User: The target is the Tox-REase-2 domain-containing protein from Streptomyces bathyalis, or possibly one domain of it: MRVSGSPEYGVHIPRGISASNRLMVDGMRDRDGMAVEAKYVKNEGRDCYRTVDELRRAHHGESRRDFMFEKDREELVKYQAAVQHPGNSEMRGVETVTNYRDAVPYWRVMMAAYGIKGYSRYVP

The starting design is a 73-residue minibinder: MITREELIDYLEDSERAEAIIREFFESRGKDLDDPDLFYVDTPDGPREMSFGEFLELAFDLLDYIEEEIRRRQ

Structure prediction before any mutation:
């Protein structure tokens, strides 16, 4: 269950990938071990470039959003490290939750490409 | 060419999404449960995938999923 507007949950990560040994996630769901991460888009997705279409443009060197994808990749490194960390033995994966349906495939593909188990889900 | 709606509908089922993704990695000789999945073997030892390699993998995965959706039509 995602905790709306409430305190973040800290999970372990190695210091080498961050200045901190903790990564704060928005929620932790006990029944399936999913760390829940909210990926809400302001303006209801009108200017969201986190889409498979924009990934295709980046693949062909035609996107002006490469810095955004690289920043997302840096965050994904932390998720992957958290799922593997022995101190987080009850964490099974990451669920990204978004208010923009077109971003669902983006997050699912990005997580999968980085070896992160979990889901991407649309919640209005 | 598949639609965005078809892609989203296919991926909303978490078991189905994990199964096709696992199948993709297995077809490349990779195990989705391997903690070193994003490392690349080089003559000088393993290193993290570059940003370009990451994008290429993401694109290949997307194509694999889209091909599977087409087979279902």
């Amino acid at each position: 269950m995602r905790v709306s507007g409430s305190p973040e949950y800290g999970v372990h990560i190695p210091r080498g990938i961050s200045a901190s040994n903790r990564l704060m996630v928005d929620g932790m769901r006990d029944r399936d071990g999913m760390a829940v991460e909210a990926k809400y888009v302001k303006n209801e997705g009108r200017d969201c470039y986190r889409t498979v279409d924009e990934l295709r443009r980046a693949h062909h060197g035609e996107s002006r959003r490469d810095f955004m994808f690289e920043k997302d990749r840096e965050e994904l490194v932390k998720y992957q490290a958290a799922v593997q960390h022995p101190g987080n033995s009850e964490m099974r994966g990451v669920e990204t939750v978004t208010n923009y349906r077109d971003a669902v495939p983006y997050w699912r593909v990005m997580m999968a490409a980085y070896g992160i188990k979990g889901y991407s889900r649309y919640v209005p | 060419m598949i639609t965005r709606e078809e892609l989203i509908d296919y991926l909303e089922d978490s078991e189905r999404a994990e199964a096709i993704i696992r199948e993709f990695f297995e077809s490349r000789g990779k195990d989705l449960d391997d903690p070193d999945l994003f490392y690349v073997d080089t003559p000088d030892g393993p290193r993290e995938m570059s940003f370009g390699e990451f994008l290429e993998l993401a694109f290949d995965l997307l194509d694999y999923i889209e091909e599977e959706i087409r087979r279902r039509q």

What is the site like?

Expert: It is mostly helical, with adjoining strands and loops, and mixes nonpolar and charged side chains. Every structure and outcome here is computed rather than measured.

User: The starting design has no reliable docking position, so its loop residue M49 has no assignable contacts. Say whether M49R raises binding.

Expert: It does, greatly, in the prediction, and this variant becomes the working design. R49 makes a backbone hydrogen bond to target R73, which alone doesn't explain why arginine helps.

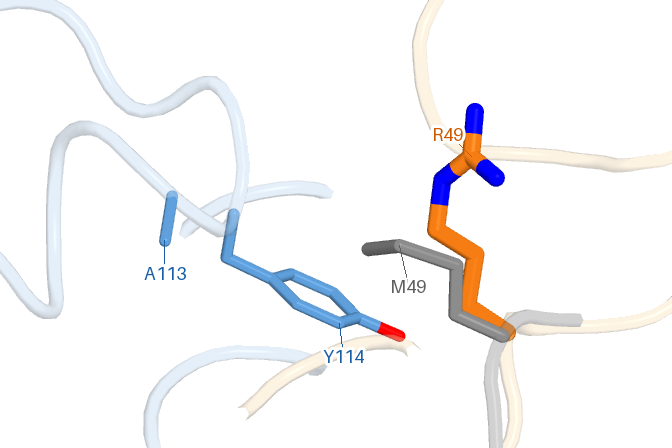
M49R is shown with target A113 and Y114, with the old side chain gray, the new one orange and target residues blue. Here and below, any dashes link polar atoms that lie close in one sampled model; the text follows the consensus of the predictions, so the two can differ.

User: Y39, in the binder's first strand, has no lasting target contact. Would Y39K be a gain or a loss?

Expert: A predicted gain, and it is kept. K39 has no lasting contact either, so the contacts offer no explanation.

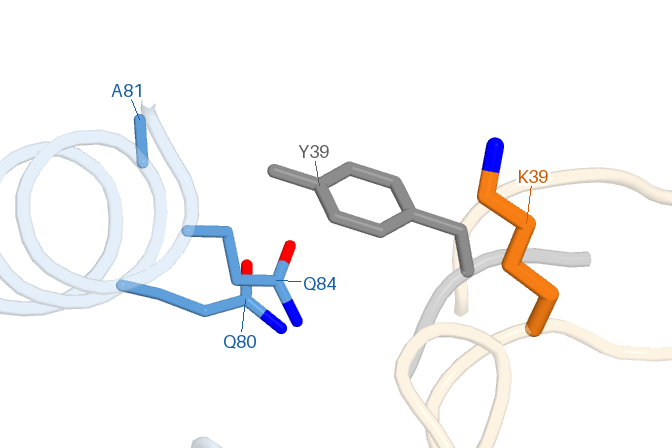
Y39K is shown with target Q80, A81 and Q84.

User: Binder loop residue P35 makes a backbone hydrogen bond to target Q84. How would you describe the impact of P35K?

Expert: Negative, the model suggests, so P35 stays. The bond survives, but proline's rigidity may help hold the loop in shape.

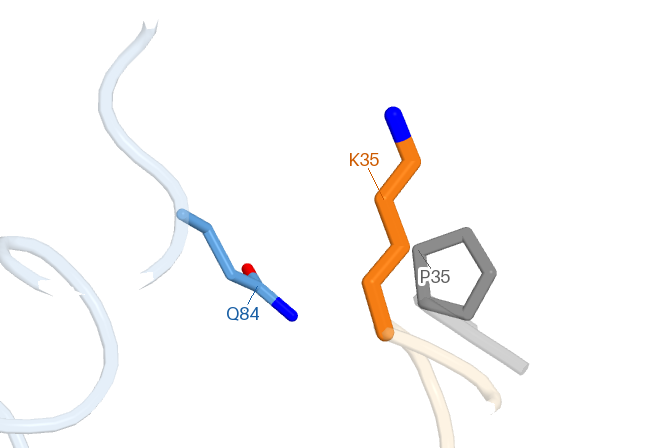
P35K is shown with target Q84.

User: F51, in the binder's third helix, rests against target F69 and E70. What's the verdict on F51L?

Expert: Favourable: predicted binding improves, and L51 is carried forward. It keeps both partners and adds target R73, perhaps because leucine fits more easily. Elsewhere, binder I8 gains target D102, while binder L11 loses target R108.

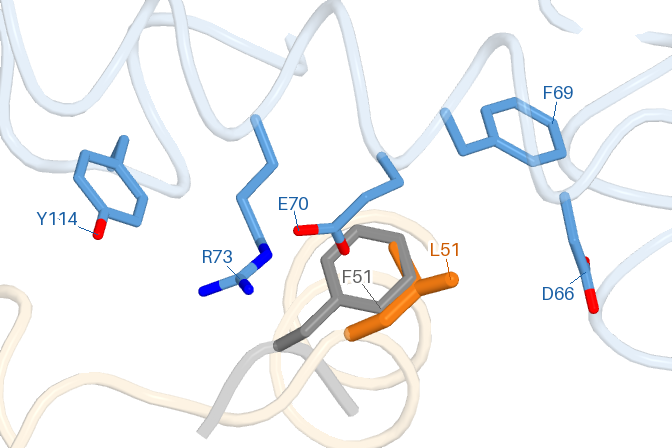
F51L is shown with target D66, F69, E70, R73 and Y114.

User: Binder L55, one turn along, also leans on target F69. Would the L55A variant lose grip?

Expert: Yes, its modelled grip loosens sharply, so leucine stays. A55 only grazes target R73 and Y114, and is probably too short to fill the space beside F69.

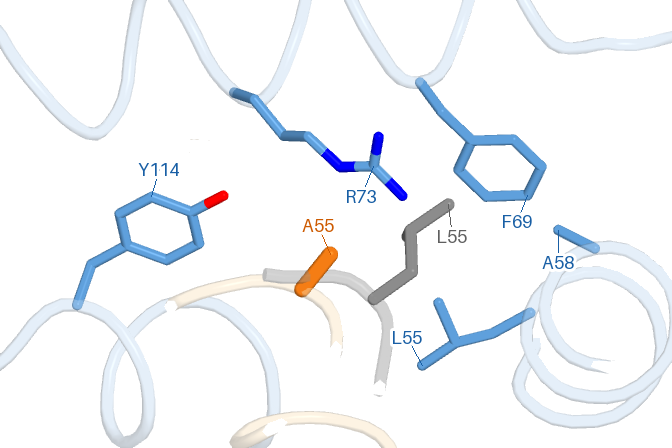
Binder L55A is shown with the target's own L55, A58, F69, R73 and Y114.

User: E18, in the binder's second helix, just brushes target R108. Say whether E18D raises binding.

Expert: It doesn't; predicted binding is flat, and E18 remains. D18 forms a salt bridge with R108, but the cost of taking those charges out of water may cancel the benefit.

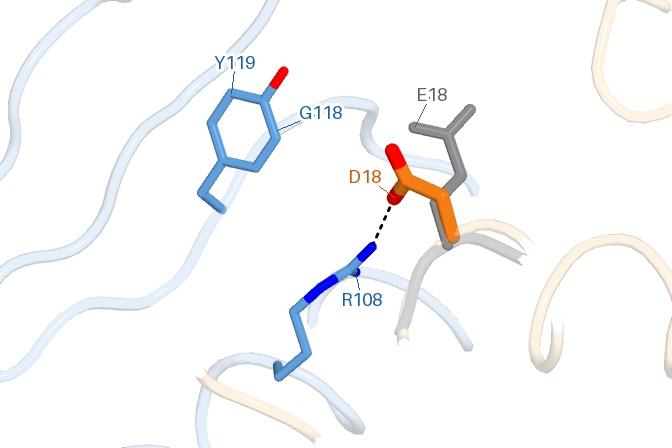
E18D is shown with target R108, G118 and Y119.

User: L62, in the binder's third helix, sits against target V52, R56 and V109. Is L62N a gain or a loss?

Expert: A predicted loss, so it is dropped. N62 retains the valines but loses R56, and binder I8 leaves target D102. A polar amide probably suits this greasy patch poorly.

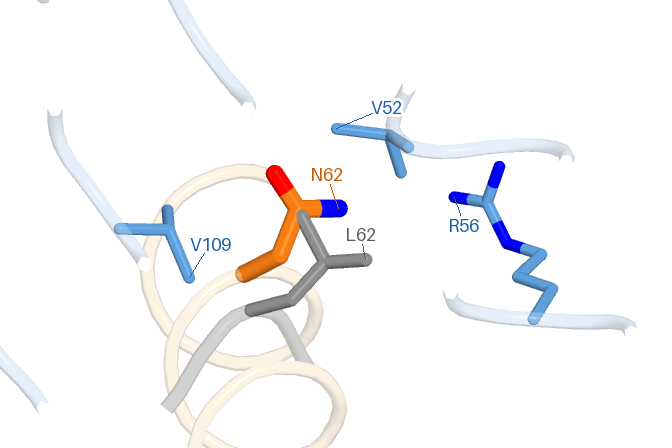
L62N is shown with target V52, R56 and V109.

User: Binder L51 now touches target F69, E70 and R73. What impact does L51W have?

Expert: Strongly negative, by the prediction, so L51 stays. W51 loses E70, and its bulk seems to displace the helix. Binder L55 trades target F69 for A58 and H59, binder F59 gains target L55, and binder F54 and L61 lose target L76 and V109, respectively.

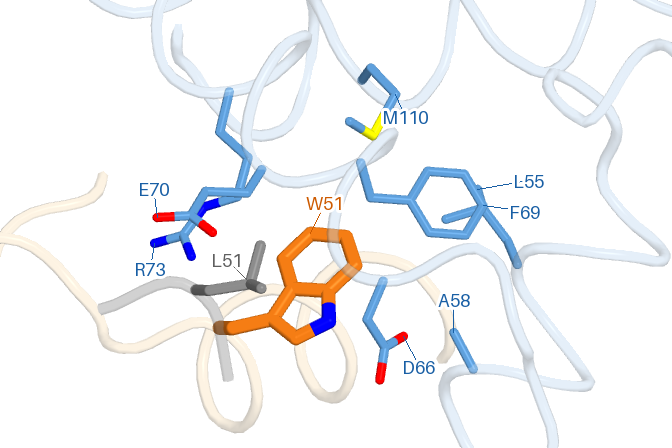
L51W is shown with target L55, A58, D66, F69, E70, R73 and M110.

User: L11, in the binder's first helix, contacts target P105. What's the verdict on L11W?

Expert: Unfavourable, with weaker binding expected, so leucine is retained. W11 reaches target R108 and V109 as well as P105, but the large ring may fit awkwardly there.

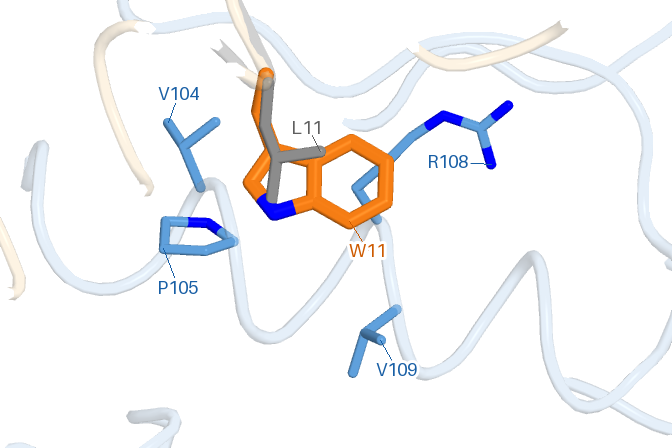
L11W is shown with target V104, P105, R108 and V109.

User: E48, in the binder's second strand, hydrogen-bonds to target Y114. Would E48D loosen the grip?

Expert: No, the computed grip stays about the same, and the working design keeps E48. The shorter D48 loses that bond and only skims target R73, suggesting the bond is dispensable. Binder L11 regains target R108, while binder I8 loses target D102.

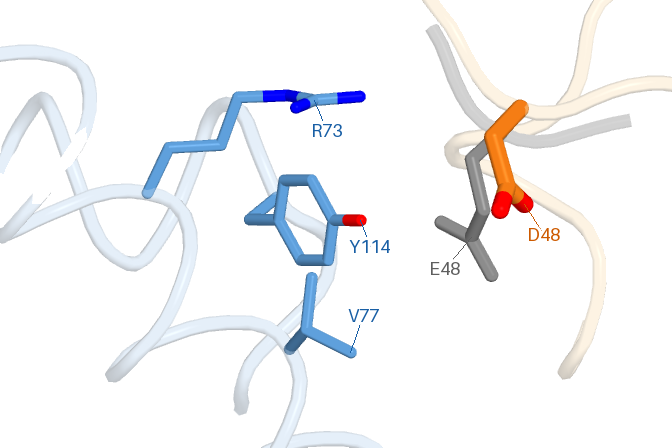
E48D is shown with target R73, V77 and Y114.

User: Binder loop residue L32 hardly reaches target K117. Say whether L32F raises binding.

Expert: It does in the model, and this step joins the working design. F32 lies against target A112, G115 and K117, with a backbone hydrogen bond to K117. The ring probably anchors the loop, although binder I8 loses target D102.

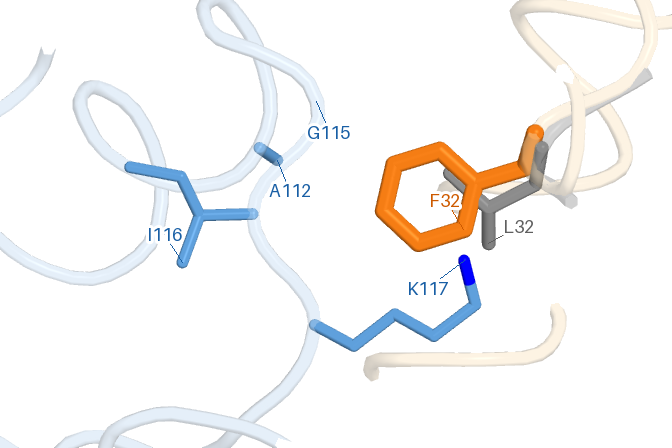
L32F is shown with target A112, G115, I116 and K117.

User: F59, in the binder's third helix, rests on target R56 and H59. Would F59M be a gain or a loss?

Expert: A computed loss, so F59 stays. M59 keeps both partners, and binder I8, I21 and D33 pick up target D102, R108 and K117, respectively. A flat ring may suit arginine and histidine better than a flexible chain does.

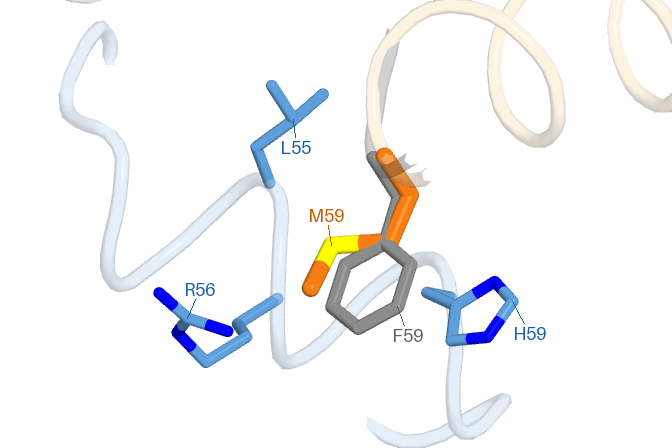
F59M is shown with target L55, R56 and H59.

User: In the working design, binder L11 now touches target P105 and R108. How would you describe the impact of L11Y?

Expert: Negative, according to the prediction, and it is set aside. Y11 adds target V109, and binder I21 gains target R108. As with tryptophan, wider contact apparently cannot replace leucine's fit.

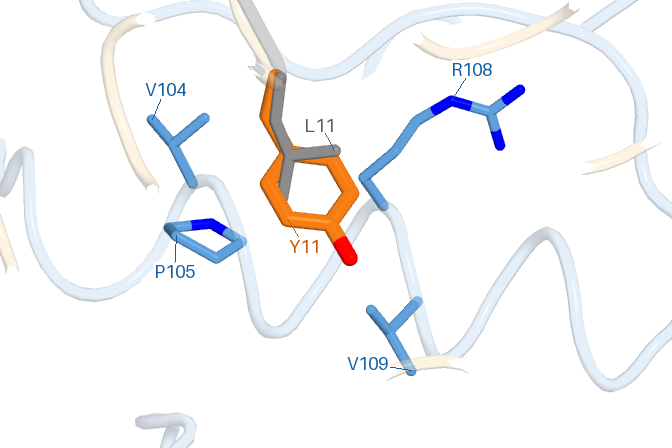
L11Y is shown with target V104, P105, R108 and V109.

User: Binder A58, within the third helix, lightly touches target V109, M110 and A113. What's the verdict on A58P?

Expert: Unfavourable, with far weaker predicted binding, so alanine stays. P58 presses on target L55, M110 and A113. Among other shifts, binder E56 loses its bond to target H59, and binder F38 moves from target Q80 to A113 and G115. Proline lacks a backbone amide hydrogen and probably distorts the helix.

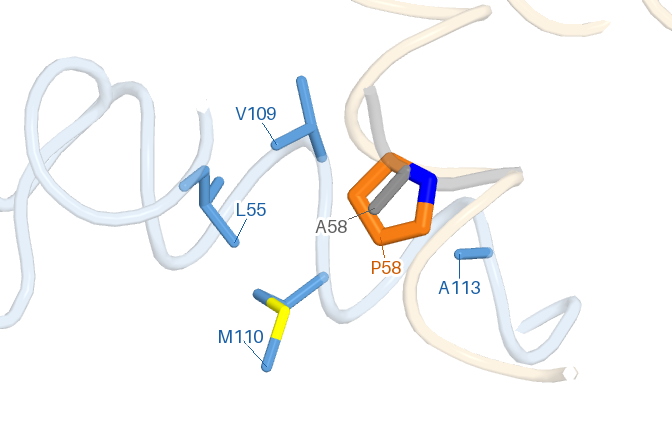
Binder A58P is shown with target L55, V109, M110 and A113.

User: Binder E56, in the same helix, hydrogen-bonds to target H59. Would the E56D variant lose grip?

Expert: No, its expected grip is much the same, and E56 remains. D56 keeps the bond, so either acid seems able to reach.

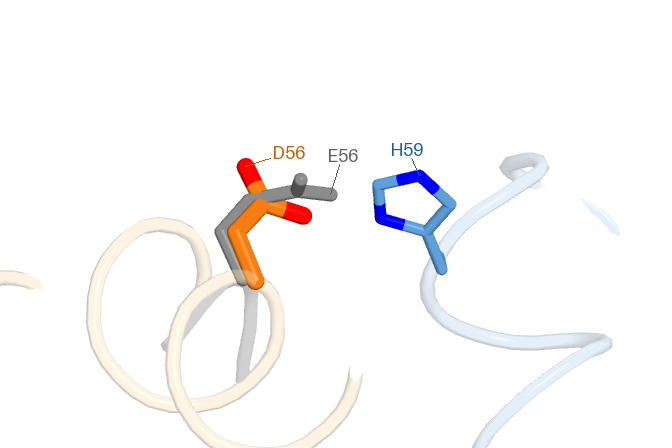
E56D is shown with target H59.

User: I21, in the binder's second helix, sits on target A112. Say whether I21Y raises binding.

Expert: It doesn't; it lowers predicted binding and is discarded. Y21 still touches A112. Binder L11 gains a backbone hydrogen bond to target R108, and binder E48 engages target R73 and V77, but binder E12 loses its salt bridge with target R101. The larger ring may nudge the binder into a poorer position.

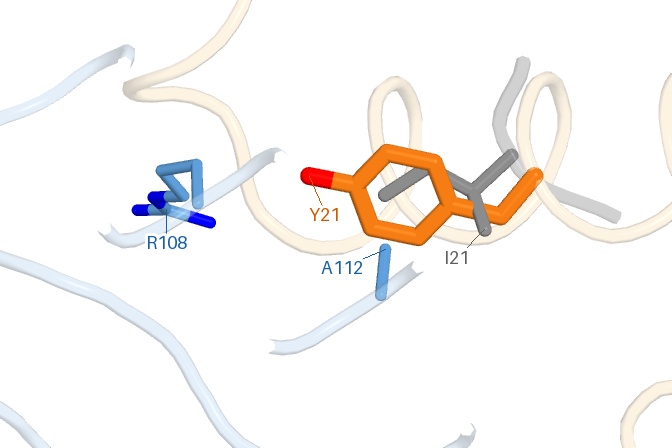
I21Y is shown with target R108 and A112.

User: Binder S14, also in the second helix, contacts target Y119. Would S14R be a gain or a loss?

Expert: A predicted gain, and it is kept. R14 retains Y119 and forms salt bridges with target D32 and E95, which probably outweigh repulsion from nearby target R29, R31 and R121. Binder E12 also gains a hydrogen bond to the backbone of target Y122, and binder I21 meets target R108.

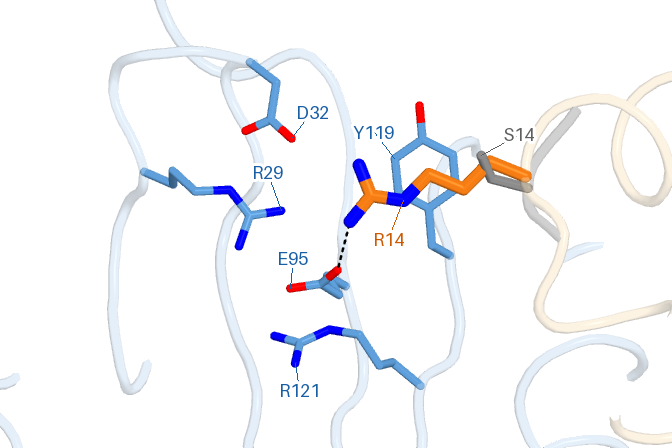
S14R is shown with target R29, D32, E95, Y119 and R121.

User: Which design is best overall?

Expert: The one carrying S14R+L32F+Y39K+M49R+F51L. It is predicted to bind far better than the start, with a confidently modelled interface. Its sequence is: MITREELIDYLEDRERAEAIIREFFESRGKDFDDPDLFKVDTPDGPRERSLGEFLELAFDLLDYIEEEIRRRQ

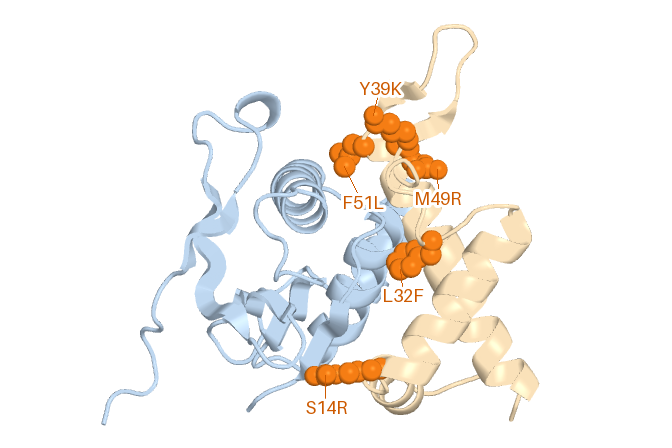
The final complex is shown with the target pale blue, the binder pale orange and the side chains that differ from the start as orange spheres.

User: What does this target want from a binder?

Expert: The predictions favour a nonpolar face on an unbroken third helix. That means leucine at binder positions 51 and 55 beside target F69, phenylalanine at 59 against target R56 and H59, and leucine at 62 by target V52. Binder F54 lies against target L76, M110 and Y114, among others, though no step tests it.

Around that core, they favour binder L11 by target P105, I21 and F32 by target A112, and proline at 35. Binder R14 reaches the target's acidic D32 and E95, while binder R49 and K39 help for unclear reasons. Binder E12 and E66 form untested salt bridges with target R101 and R56, respectively. Glutamate and aspartate fare alike at binder positions 18, 48 and 56.

In the binder, the predictions argue against aromatic bulk at 11, 21 and 51, alanine at 55, proline at 58, methionine at 59 and asparagine at 62. They appear to favour a side chain that fits its patch over one that merely touches more of the target.